# Reshaping an antibody Fv against a GntR-family regulator

The starting design is an antibody Fv that straddles a helical face of a GntR-family regulatory protein from Actinomycetes. All structures and binding outcomes here are computed, not measured.

Target sequence: MPAFDPDPNLPGYTYLRFADYLTAEIDAGRLRAGSRLAGEQELAQVHGVSLGTVRRAMVVLRERGLVATWPSKGSFVAGEAAPPAGAGADGEGDEQP

Starting Fv: VH: EVQLVESGGGLVQPGGSLRLSCAASGFTFSKYEMNWVRQAPGKGLEWVSYINHYTNIAYYADSVKGRFTISRDNAKNSLYLQMNSLRAEDTAVYYCARGLEYDPSSLASNAFAYWGQGTLVTVSS VL: DIVMTQSPLSLPVTPGEPASISCRSSQSFEDDDGVSMLDWYLQKPGQSPQLLIYLTSNRFSGVPDRFSGSGSGTDFTLKISRVEAEDVGVYYCMQSAGPPTFGQGTRLEIK

Structure prediction before any mutation:
Amino acid sequence: MPAFDPDPNLPGYTYLRFADYLTAEIDAGRLRAGSRLAGEQELAQVHGVSLGTVRRAMVVLRERGLVATWPSKGSFVAGEAAPPAGAGADGEGDEQP
Amino acid sequence: EVQLVESGGGLVQPGGSLRLSCAASGFTFSKYEMNWVRQAPGKGLEWVSYINHYTNIAYYADSVKGRFTISRDNAKNSLYLQMNSLRAEDTAVYYCARGLEYDPSSLASNAFAYWGQGTLVTVSS
Amino acid sequence: DIVMTQSPLSLPVTPGEPASISCRSSQSFEDDDGVSMLDWYLQKPGQSPQLLIYLTSNRFSGVPDRFSGSGSGTDFTLKISRVEAEDVGVYYCMQSAGPPTFGQGTRLEIK
Repeated sequence: MPAFDPDPNLPGYTYLRFADYLTAEIDAGRLRAGSRLAGEQELAQVHGVSLGTVRRAMVVLRERGLVATWPSKGSFVAGEAAPPAGAGADGEGDEQP
Repeated sequence: EVQLVESGGGLVQPGGSLRLSCAASGFTFSKYEMNWVRQAPGKGLEWVSYINHYTNIAYYADSVKGRFTISRDNAKNSLYLQMNSLRAEDTAVYYCARGLEYDPSSLASNAFAYWGQGTLVTVSS
Repeated sequence: DIVMTQSPLSLPVTPGEPASISCRSSQSFEDDDGVSMLDWYLQKPGQSPQLLIYLTSNRFSGVPDRFSGSGSGTDFTLKISRVEAEDVGVYYCMQSAGPPTFGQGTRLEIK
């Protein structure tokens, strides 16, 4: 599995390169449909990027339809399975329509 | 031309319920996350909720969690806000808002590019 | 939550003069390229808000080039090079890196 290169001197916007990296991992099946992504701070630490970069990359992935976020449960790779039904039962209230 | 038109505001007692609608036109509604933002009379802006375009998963400001439910009907190009257990502090003009154009080569942003005219909700006994 | 603080809260200006509005955040939300998801809106009297600037310095479509945004770290500025009568209203900054939060607003008035 290739590591992401966070070098700010590489051409392109870091957040977009990170979004493309995660897109490639999803496309290759290494991040499987319905699986949970690591949290924002963990993604930042693991890949050597700022929290702001992770947040902008998630904007891109949501726009591409590749991830979805459940309140209190985190972000999941979009696909065949929704997050567990209990995601809304963990004291989140009635945010699901 | 992008248009957003809110409706369903009115006077309601504390503890009551109200359902707001936002009719969208001029764009492919199903491709955009949608937001509610409110403004209490004489006060500033407060983000309330958004709904993801792909999964219909919703997010809420802490002040409304458990009481408000955002939803959408892509076939009707409509966004909704169900407001339950209303409080006096929920009195505001409610706006629906849409983000910038989606484009794989564009700069990613959460800015609210288009706003409706708003609908007034008054919660008072 | 990220708290956004604007100054001044009231800004009387003579037409044709420049104006400057400050927005400060309680913490940085810059990405690794130095870009912050910081946006500016204008709410004219009796109207809904309209987007002026997104991502700190990008003018939205149709916004006159007399409006400019800048900033880094926790400090952001909206400038109007020559205020016109149509610029009257309340200006809001907003961060959209986390759950969106707005500044309290700056009322620009013609004196």

Numbering runs sequentially along each chain, not by an antibody scheme. Light-chain CDR-L1 lays Glu30, Asp31, Asp32 and Asp33 against the target around Thr14, Ser50, Thr53 and Arg56. In heavy-chain CDR-H3, Ala108 hydrogen-bonds through its backbone to target Tyr15 and Arg56. Heavy-chain CDR-H2 reaches target Glu63 and the strand from Ala68 to Trp70, while heavy-chain Glu33 forms a salt bridge with target Arg62.

Each round modifies the incumbent, the best design so far, and is judged against it.

## Round 1: heavy-chain Tyr59 to Gly and Ser109 to Tyr, light-chain Glu30 to Arg

Heavy-chain Tyr59, which rests on target Thr69, becomes Gly, and Ser109, which grazes target Val59 and Glu63, becomes Tyr. Light-chain Glu30, whose backbone bonds to target Ser50, becomes Arg. The predicted effect on binding is detrimental. No reliable pose emerges, so the three swaps cannot be untangled.

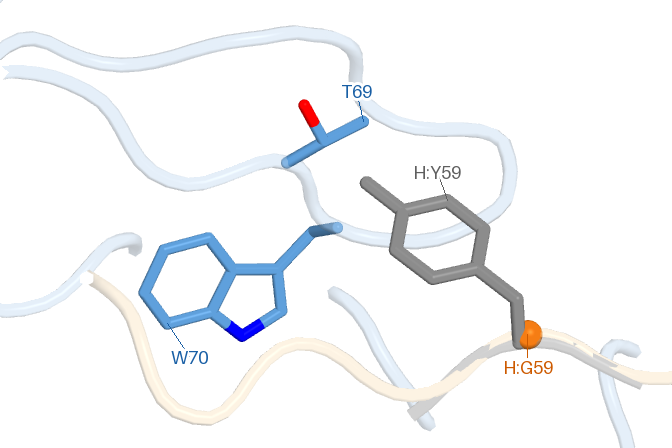
Heavy-chain Tyr59 to Gly, overlaid on the earlier pose near target Thr69 and Trp70, with the old side chain gray, the new orange and the target blue. Only one of the repeated predictions is pictured each time, with dashes for its possible hydrogen bonds; the text goes by what most predictions agree on, which may be fewer bonds.

## Round 2: light-chain Phe29 to Gln and Asp32 to His

Light-chain Phe29, barely reaching target Gly52, becomes Gln. Asp32, hydrogen-bonded to target Ser50 and Thr53, becomes His. The modelled complex seems more loosely bound. Its geometry is uncertain, but a small carboxylate suits those hydroxyls and backbone, and an imidazole probably cannot reproduce the fit.

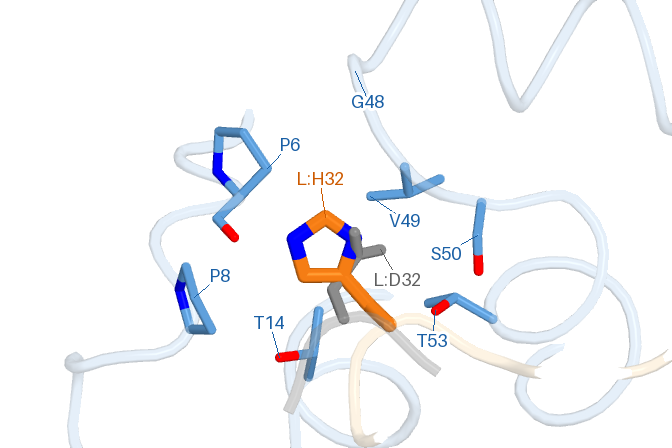
Light-chain Asp32 to His beside target Thr14, Val49, Ser50 and Thr53.

## Round 3: heavy-chain Ser109 to Gly, light-chain Ala97 to Gly

Glycine replaces heavy-chain Ser109, at the edge of target Val59 and Glu63, and light-chain Ala97, which brushes target Arg55. The binder is expected to lose affinity relative to the incumbent. It cannot be placed confidently, and such faint contacts explain little; the glycines may loosen their loops.

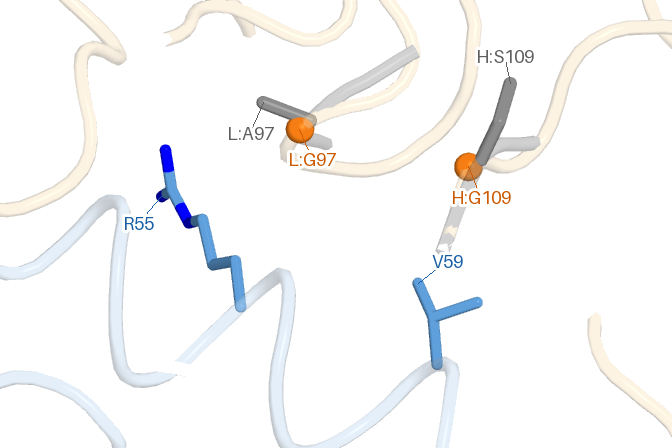
Heavy-chain Ser109 to Gly and light-chain Ala97 to Gly near target Arg55 and Val59.

## Round 4: heavy-chain Tyr59 to Phe, light-chain Asp31 to Asn

Heavy-chain Tyr59, on target Thr69, becomes Phe. Light-chain Asp31, which lies against target Gly52 and Thr53 and forms a salt bridge with Arg56, becomes Asn. This variant is predicted to bind less tightly than the incumbent. There is no dependable pose, but Asn keeps the shape without the charge, making the salt bridge a plausible casualty.

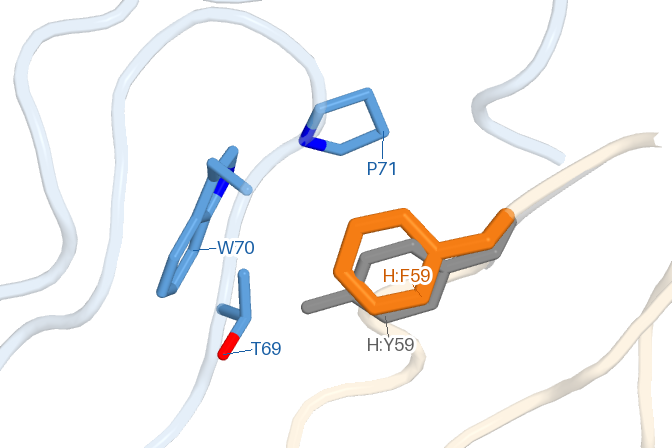
Heavy-chain Tyr59 to Phe, overlaid on the earlier pose near target Thr69, Trp70 and Pro71.

## Round 5: heavy-chain Asn110 to Leu, light-chain Phe29 to His

Heavy-chain Asn110, skimming target Val59 and Arg62, becomes Leu, and light-chain Phe29, skimming target Gly52, becomes His. Computed affinity moves downward. The docking is unresolved, and the old contacts offer no clear explanation.

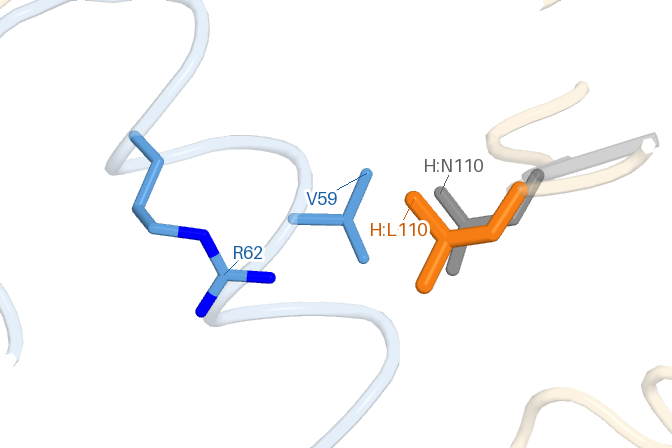
Heavy-chain Asn110 to Leu beside target Val59 and Arg62.

## Round 6: light-chain Asp33 to Pro and Val35 to Ala

Light-chain Asp33, which lies on target Tyr13 and bonds to the backbone and side chain of Thr14, becomes Pro. Val35, against target Arg56, becomes Ala. The effect on predicted binding is unfavorable. No trustworthy pose results, though proline's side chain cannot make those bonds and alanine would cover less of the arginine.

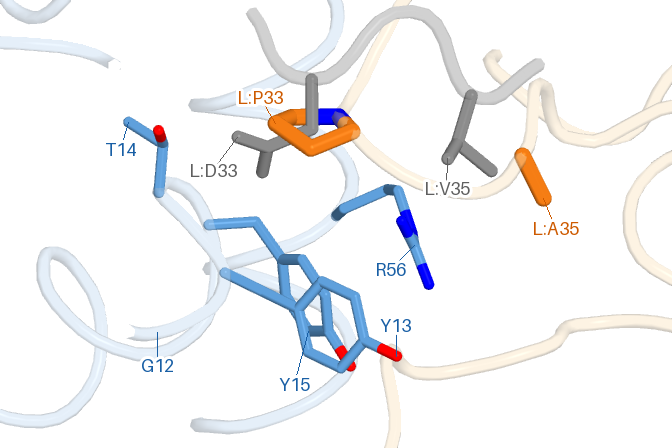
Light-chain Asp33 to Pro and Val35 to Ala, overlaid on the earlier pose near target Tyr13, Thr14 and Arg56.

## Round 7: heavy-chain Tyr54 to Phe and Tyr59 to Phe

Heavy-chain Tyr54, on target Ala78, and Tyr59, on target Thr69, both become Phe. The modelled complex seems more tightly bound, and this becomes the incumbent.

The pose shifts: heavy-chain Phe54 now rests on target Gly65, and Phe59 spans target Thr69 and Pro71. Shedding the hydroxyls may let the rings settle more comfortably. Phe59 also appeared in round 4, which adds to the suspicion on light-chain Asn31 there.

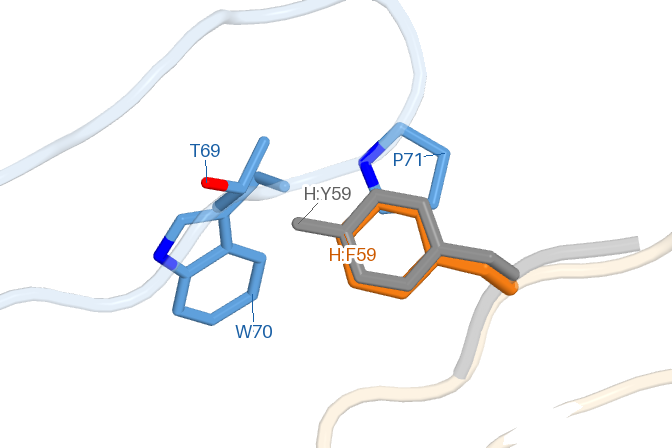
Heavy-chain Tyr59 to Phe beside target Thr69, Trp70 and Pro71.

## Round 8: heavy-chain Phe54 to Arg and Tyr102 to Phe

Heavy-chain Phe54, on target Gly65, becomes Arg, and Tyr102, against target Glu63, becomes Phe. The binder is expected to gain affinity over the incumbent, and both swaps carry forward.

Heavy-chain Arg54 keeps the Gly65 contact and hydrogen-bonds to the backbone of target Glu63, while Phe102 only grazes that glutamate. Arginine plausibly suits the exposed carbonyls at this helix end. Elsewhere, heavy-chain Tyr50 gains a bond to target Arg62, His53 and Thr55 lose their packing, and Glu33 comes close to the like charge of target Glu63.

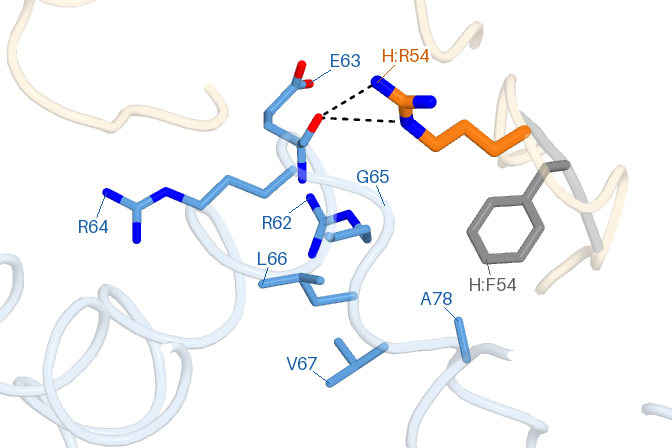
Heavy-chain Phe54 to Arg beside target Arg62, Glu63, Arg64 and Gly65.

## Round 9: heavy-chain Arg54 to Tyr and Phe59 to Tyr

Heavy-chain Arg54, bonded to the target Glu63 backbone, and Phe59, on target Thr69 and Pro71, revert to Tyr. This variant is predicted to bind far less tightly than the incumbent.

The pose shifts. Heavy-chain Tyr54 touches target Gly65 without the hydrogen bond, Tyr59 trades target Pro71 for Glu95, and Tyr50 loses target Arg62. Only heavy-chain Phe102 now differs from the start, so it seems insufficient by itself to sustain the gains.

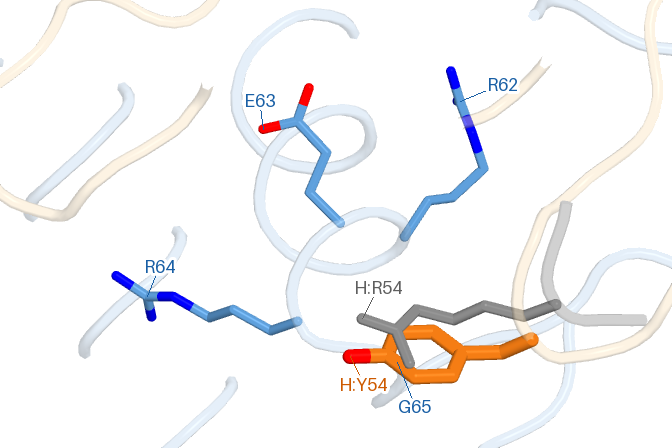
Heavy-chain Arg54 to Tyr beside target Arg62, Glu63, Arg64 and Gly65.

## Round 10: light-chain Glu30 to Phe and Asp31 to Tyr

Light-chain Glu30, backbone-bonded to target Ser50, becomes Phe, and Asp31, paired with target Arg56, becomes Tyr. Computed affinity moves sharply downward. The Fv docks differently, with light-chain Phe30 making no stable contact and Tyr31 landing on target Pro71. Exchanging acids for aromatics apparently unseats the loop.

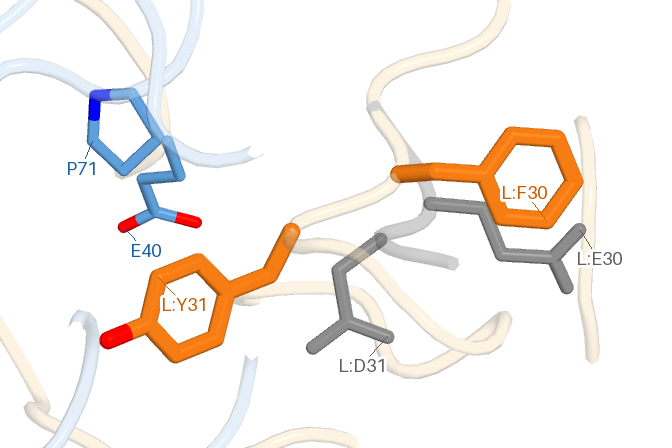
Light-chain Glu30 to Phe and Asp31 to Tyr near target Glu40 and Pro71, with the old binder overlaid on the new pose.

## Round 11: heavy-chain Ala58 to Asn and Leu107 to Val, light-chain Asp33 to Phe

Heavy-chain Ala58, brushing target Pro71, becomes Asn, and Leu107, on target Tyr13, becomes Val. Light-chain Asp33, bonded to target Thr14, becomes Phe. The predicted effect on binding is strongly detrimental.

In a different pose, heavy-chain Asn58 grazes target Glu92 and Gly93, Val107 meets target Arg55, and light-chain Phe33 lies on target Leu51, Gly52 and Arg55. Losing the grip around target Tyr13 and Thr14 may free the Fv to relocate.

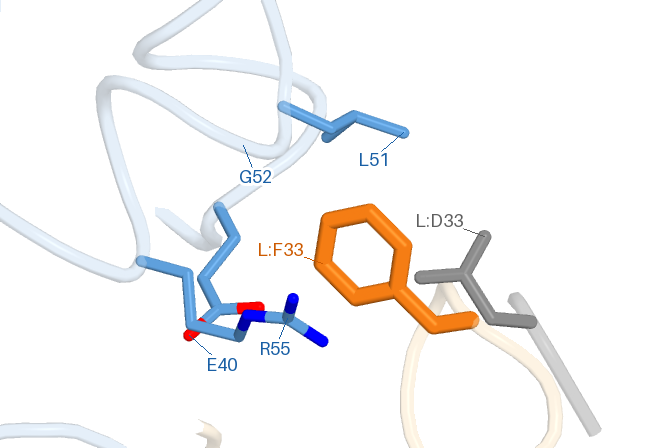
Light-chain Asp33 to Phe near target Leu51, Gly52 and Arg55, with the old binder overlaid on the new pose.

## Round 12: heavy-chain Asn52 to Asp, light-chain Asp31 to Lys and Ala97 to Thr

Heavy-chain Asn52, just reaching target Arg62, becomes Asp. Light-chain Asp31, the partner of target Arg56, becomes Lys, and Ala97, near target Arg55, becomes Thr. The modelled complex seems much more loosely bound. No pose is convincing, but putting a positive charge opposite the arginine is the likeliest liability.

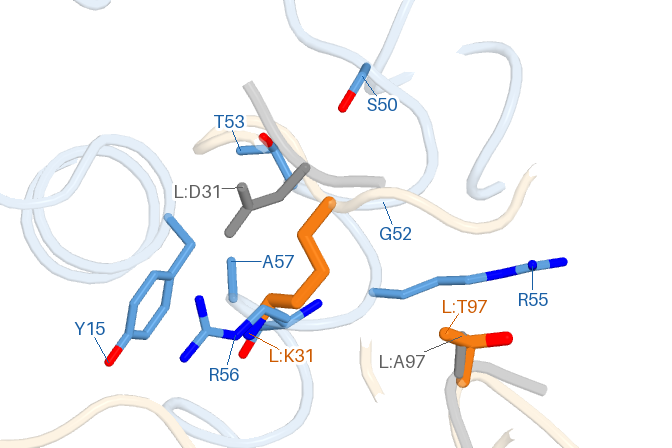
Light-chain Asp31 to Lys and Ala97 to Thr, overlaid on the earlier pose near target Thr53, Arg55 and Arg56.

## Round 13: heavy-chain Ile57 to Leu, light-chain Asp31 to Met

Heavy-chain Ile57, on target Thr69 and Trp70, becomes Leu, and light-chain Asp31, at target Arg56, becomes Met. The binder is expected to lose affinity relative to the incumbent.

The docking changes, taking heavy-chain Leu57 to target Ala78 and light-chain Met31 to target Pro71. Amide, aromatic, basic and aliphatic replacements for Asp31 have now all accompanied predicted losses. That suggests the acid matters, although none was tested alone.

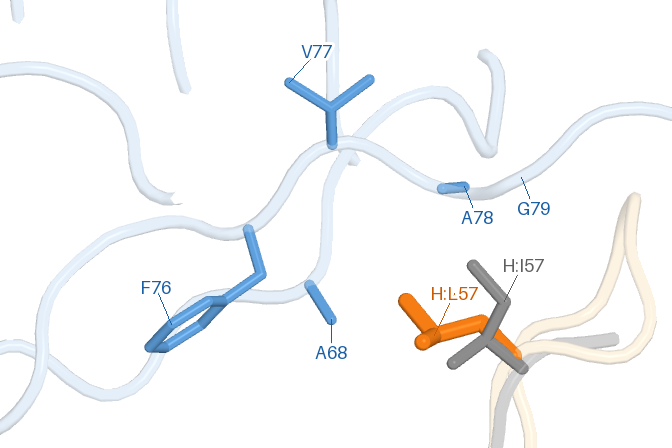
Heavy-chain Ile57 to Leu near target Ala68, Phe76 and Ala78, with the old binder overlaid on the new pose.

## Round 14: heavy-chain Glu33 to Asn, Phe59 to Ser and Ser105 to Glu

Heavy-chain Glu33, paired with target Arg62 but close to target Glu63, becomes Asn. Phe59, on target Thr69 and Pro71, becomes Ser, and Ser105, with no lasting contact, becomes Glu. This variant is predicted to bind far more tightly than the incumbent, and replaces it.

The new residues touch little. Heavy-chain Asn33 has no steady partner, Ser59 retains target Pro71, and Glu105 brushes target Tyr13. Around them, however, heavy-chain His53 hydrogen-bonds to target Glu63, Arg54 packs against that glutamate, and Phe102 gains target Val60. Heavy-chain Tyr50 and Asn110 release target Arg62, and light-chain Met37 leaves target Val59. Relieving repulsion at target Glu63 may outweigh the lost salt bridge, but no single swap can be credited.

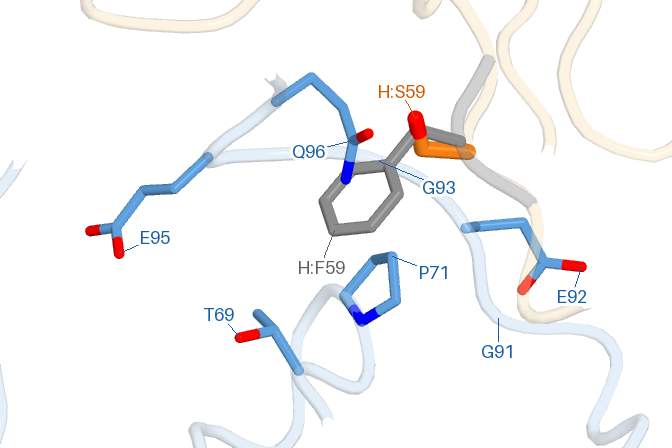
Heavy-chain Phe59 to Ser near target Thr69 and Pro71.

## Round 15: heavy-chain Tyr50 to Ile, light-chain Asp33 to Tyr and Ala97 to Asn

Heavy-chain Tyr50, now without a steady contact, becomes Ile. Light-chain Asp33, bonded to target Thr14, becomes Tyr, and Ala97, grazing target Arg55, becomes Asn. Computed affinity falls steeply. The pose is undetermined, but as with Pro and Phe before, a ring at light-chain position 33 seems a poor substitute for a compact hydrogen-bond acceptor.

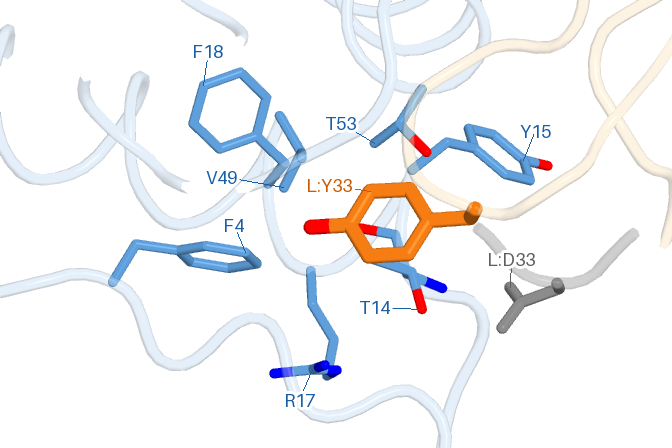
Light-chain Asp33 to Tyr, overlaid on the earlier pose near target Thr14, Tyr15 and Arg17.

## Round 16: heavy-chain Phe102 to Leu and Ala108 to Ile, light-chain Leu55 to Phe

Heavy-chain Phe102, on target Val60 and Glu63, becomes Leu. Ala108, tucked against target Tyr15 and Val59 with backbone bonds to Tyr15 and Arg56, becomes Ile. Light-chain Leu55, on target Arg56, becomes Phe. The effect on predicted binding is strongly unfavorable.

The pose shifts, and heavy-chain Ile108 touches only target Val60, its backbone bonds gone. Heavy-chain Leu102 keeps just target Glu63, Ser59 loses target Pro71, and light-chain Phe55 stays on target Arg56, joined by Val35. Isoleucine's bulk probably holds CDR-H3 too far out.

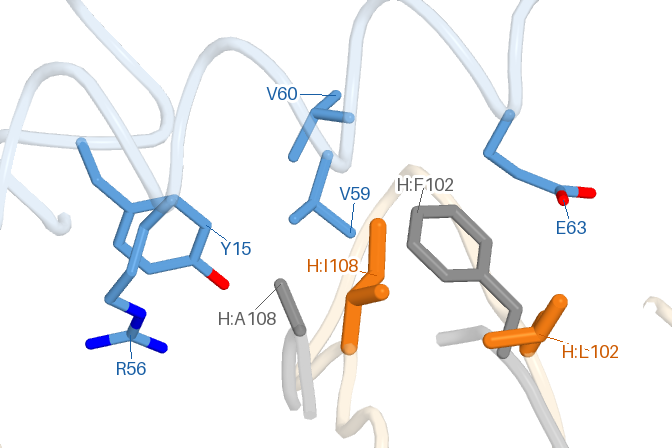
Heavy-chain Ala108 to Ile and Phe102 to Leu near target Tyr15, Arg56, Val59, Val60 and Glu63.

## Round 17: heavy-chain Glu105 to Met, light-chain Leu55 to Glu

Heavy-chain Glu105, brushing target Tyr13, becomes Met, and light-chain Leu55, packed against target Arg56, becomes Glu. The modelled complex seems more loosely bound.

Heavy-chain Met105 still skims target Tyr13, and light-chain Glu55 forms a salt bridge with target Arg56. The contacts do not readily explain the loss. That arginine already pairs with light-chain Asp31, so another acid may not repay its desolvation.

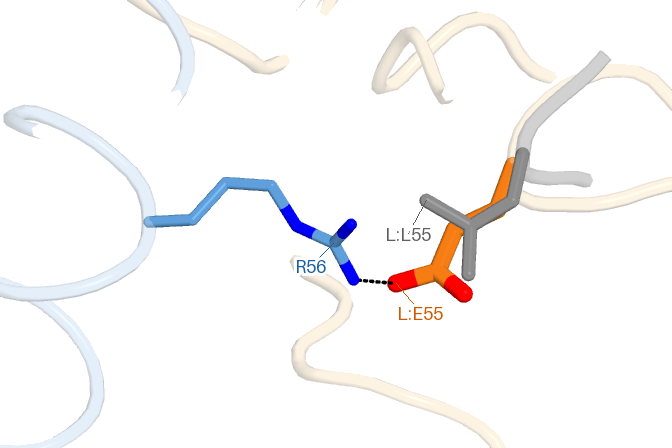
Light-chain Leu55 to Glu beside target Arg56.

## What this target wants

The best design comes from round 14, with a confidently modelled interface and far better predicted binding than the start. It carries heavy-chain Asn33, Arg54, Ser59, Phe102 and Glu105, with the light chain unchanged.

Final Fv: VH: EVQLVESGGGLVQPGGSLRLSCAASGFTFSKYNMNWVRQAPGKGLEWVSYINHRTNIASYADSVKGRFTISRDNAKNSLYLQMNSLRAEDTAVYYCARGLEFDPESLASNAFAYWGQGTLVTVSS VL: DIVMTQSPLSLPVTPGEPASISCRSSQSFEDDDGVSMLDWYLQKPGQSPQLLIYLTSNRFSGVPDRFSGSGSGTDFTLKISRVEAEDVGVYYCMQSAGPPTFGQGTRLEIK

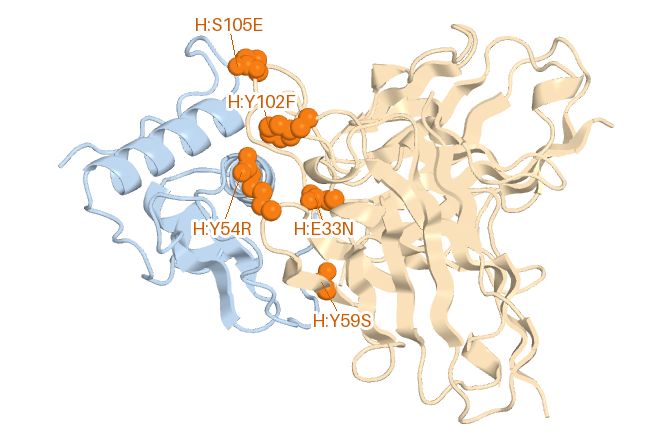
The final complex, with the target pale blue, the binder pale orange and side chains that differ from the start as orange spheres.

The predictions favor keeping three light-chain aspartates: Asp31 for target Arg56, Asp32 for target Ser50 and Thr53, and Asp33 for target Thr14. Light-chain Met37 and Leu55 supply nonpolar packing against target Arg56.

On the heavy chain, they favor a small residue at 108, leaving the backbone of Ala108 and Pro104 close enough to bond to target Tyr15. Around target Glu63 they favor hydrogen-bond donors, His53 and Arg54, with Phe102 reaching target Val60 and a neutral residue at heavy-chain 33. Heavy-chain Ile57 covers target Thr69 and Trp70, and a small Ser59 suffices at target Pro71.

Since swaps always came in groups, these preferences are inferences. The predictions argue against replacing the CDR-L1 aspartates, enlarging heavy-chain 108, restoring both CDR-H2 tyrosines, or assuming that another salt bridge will help.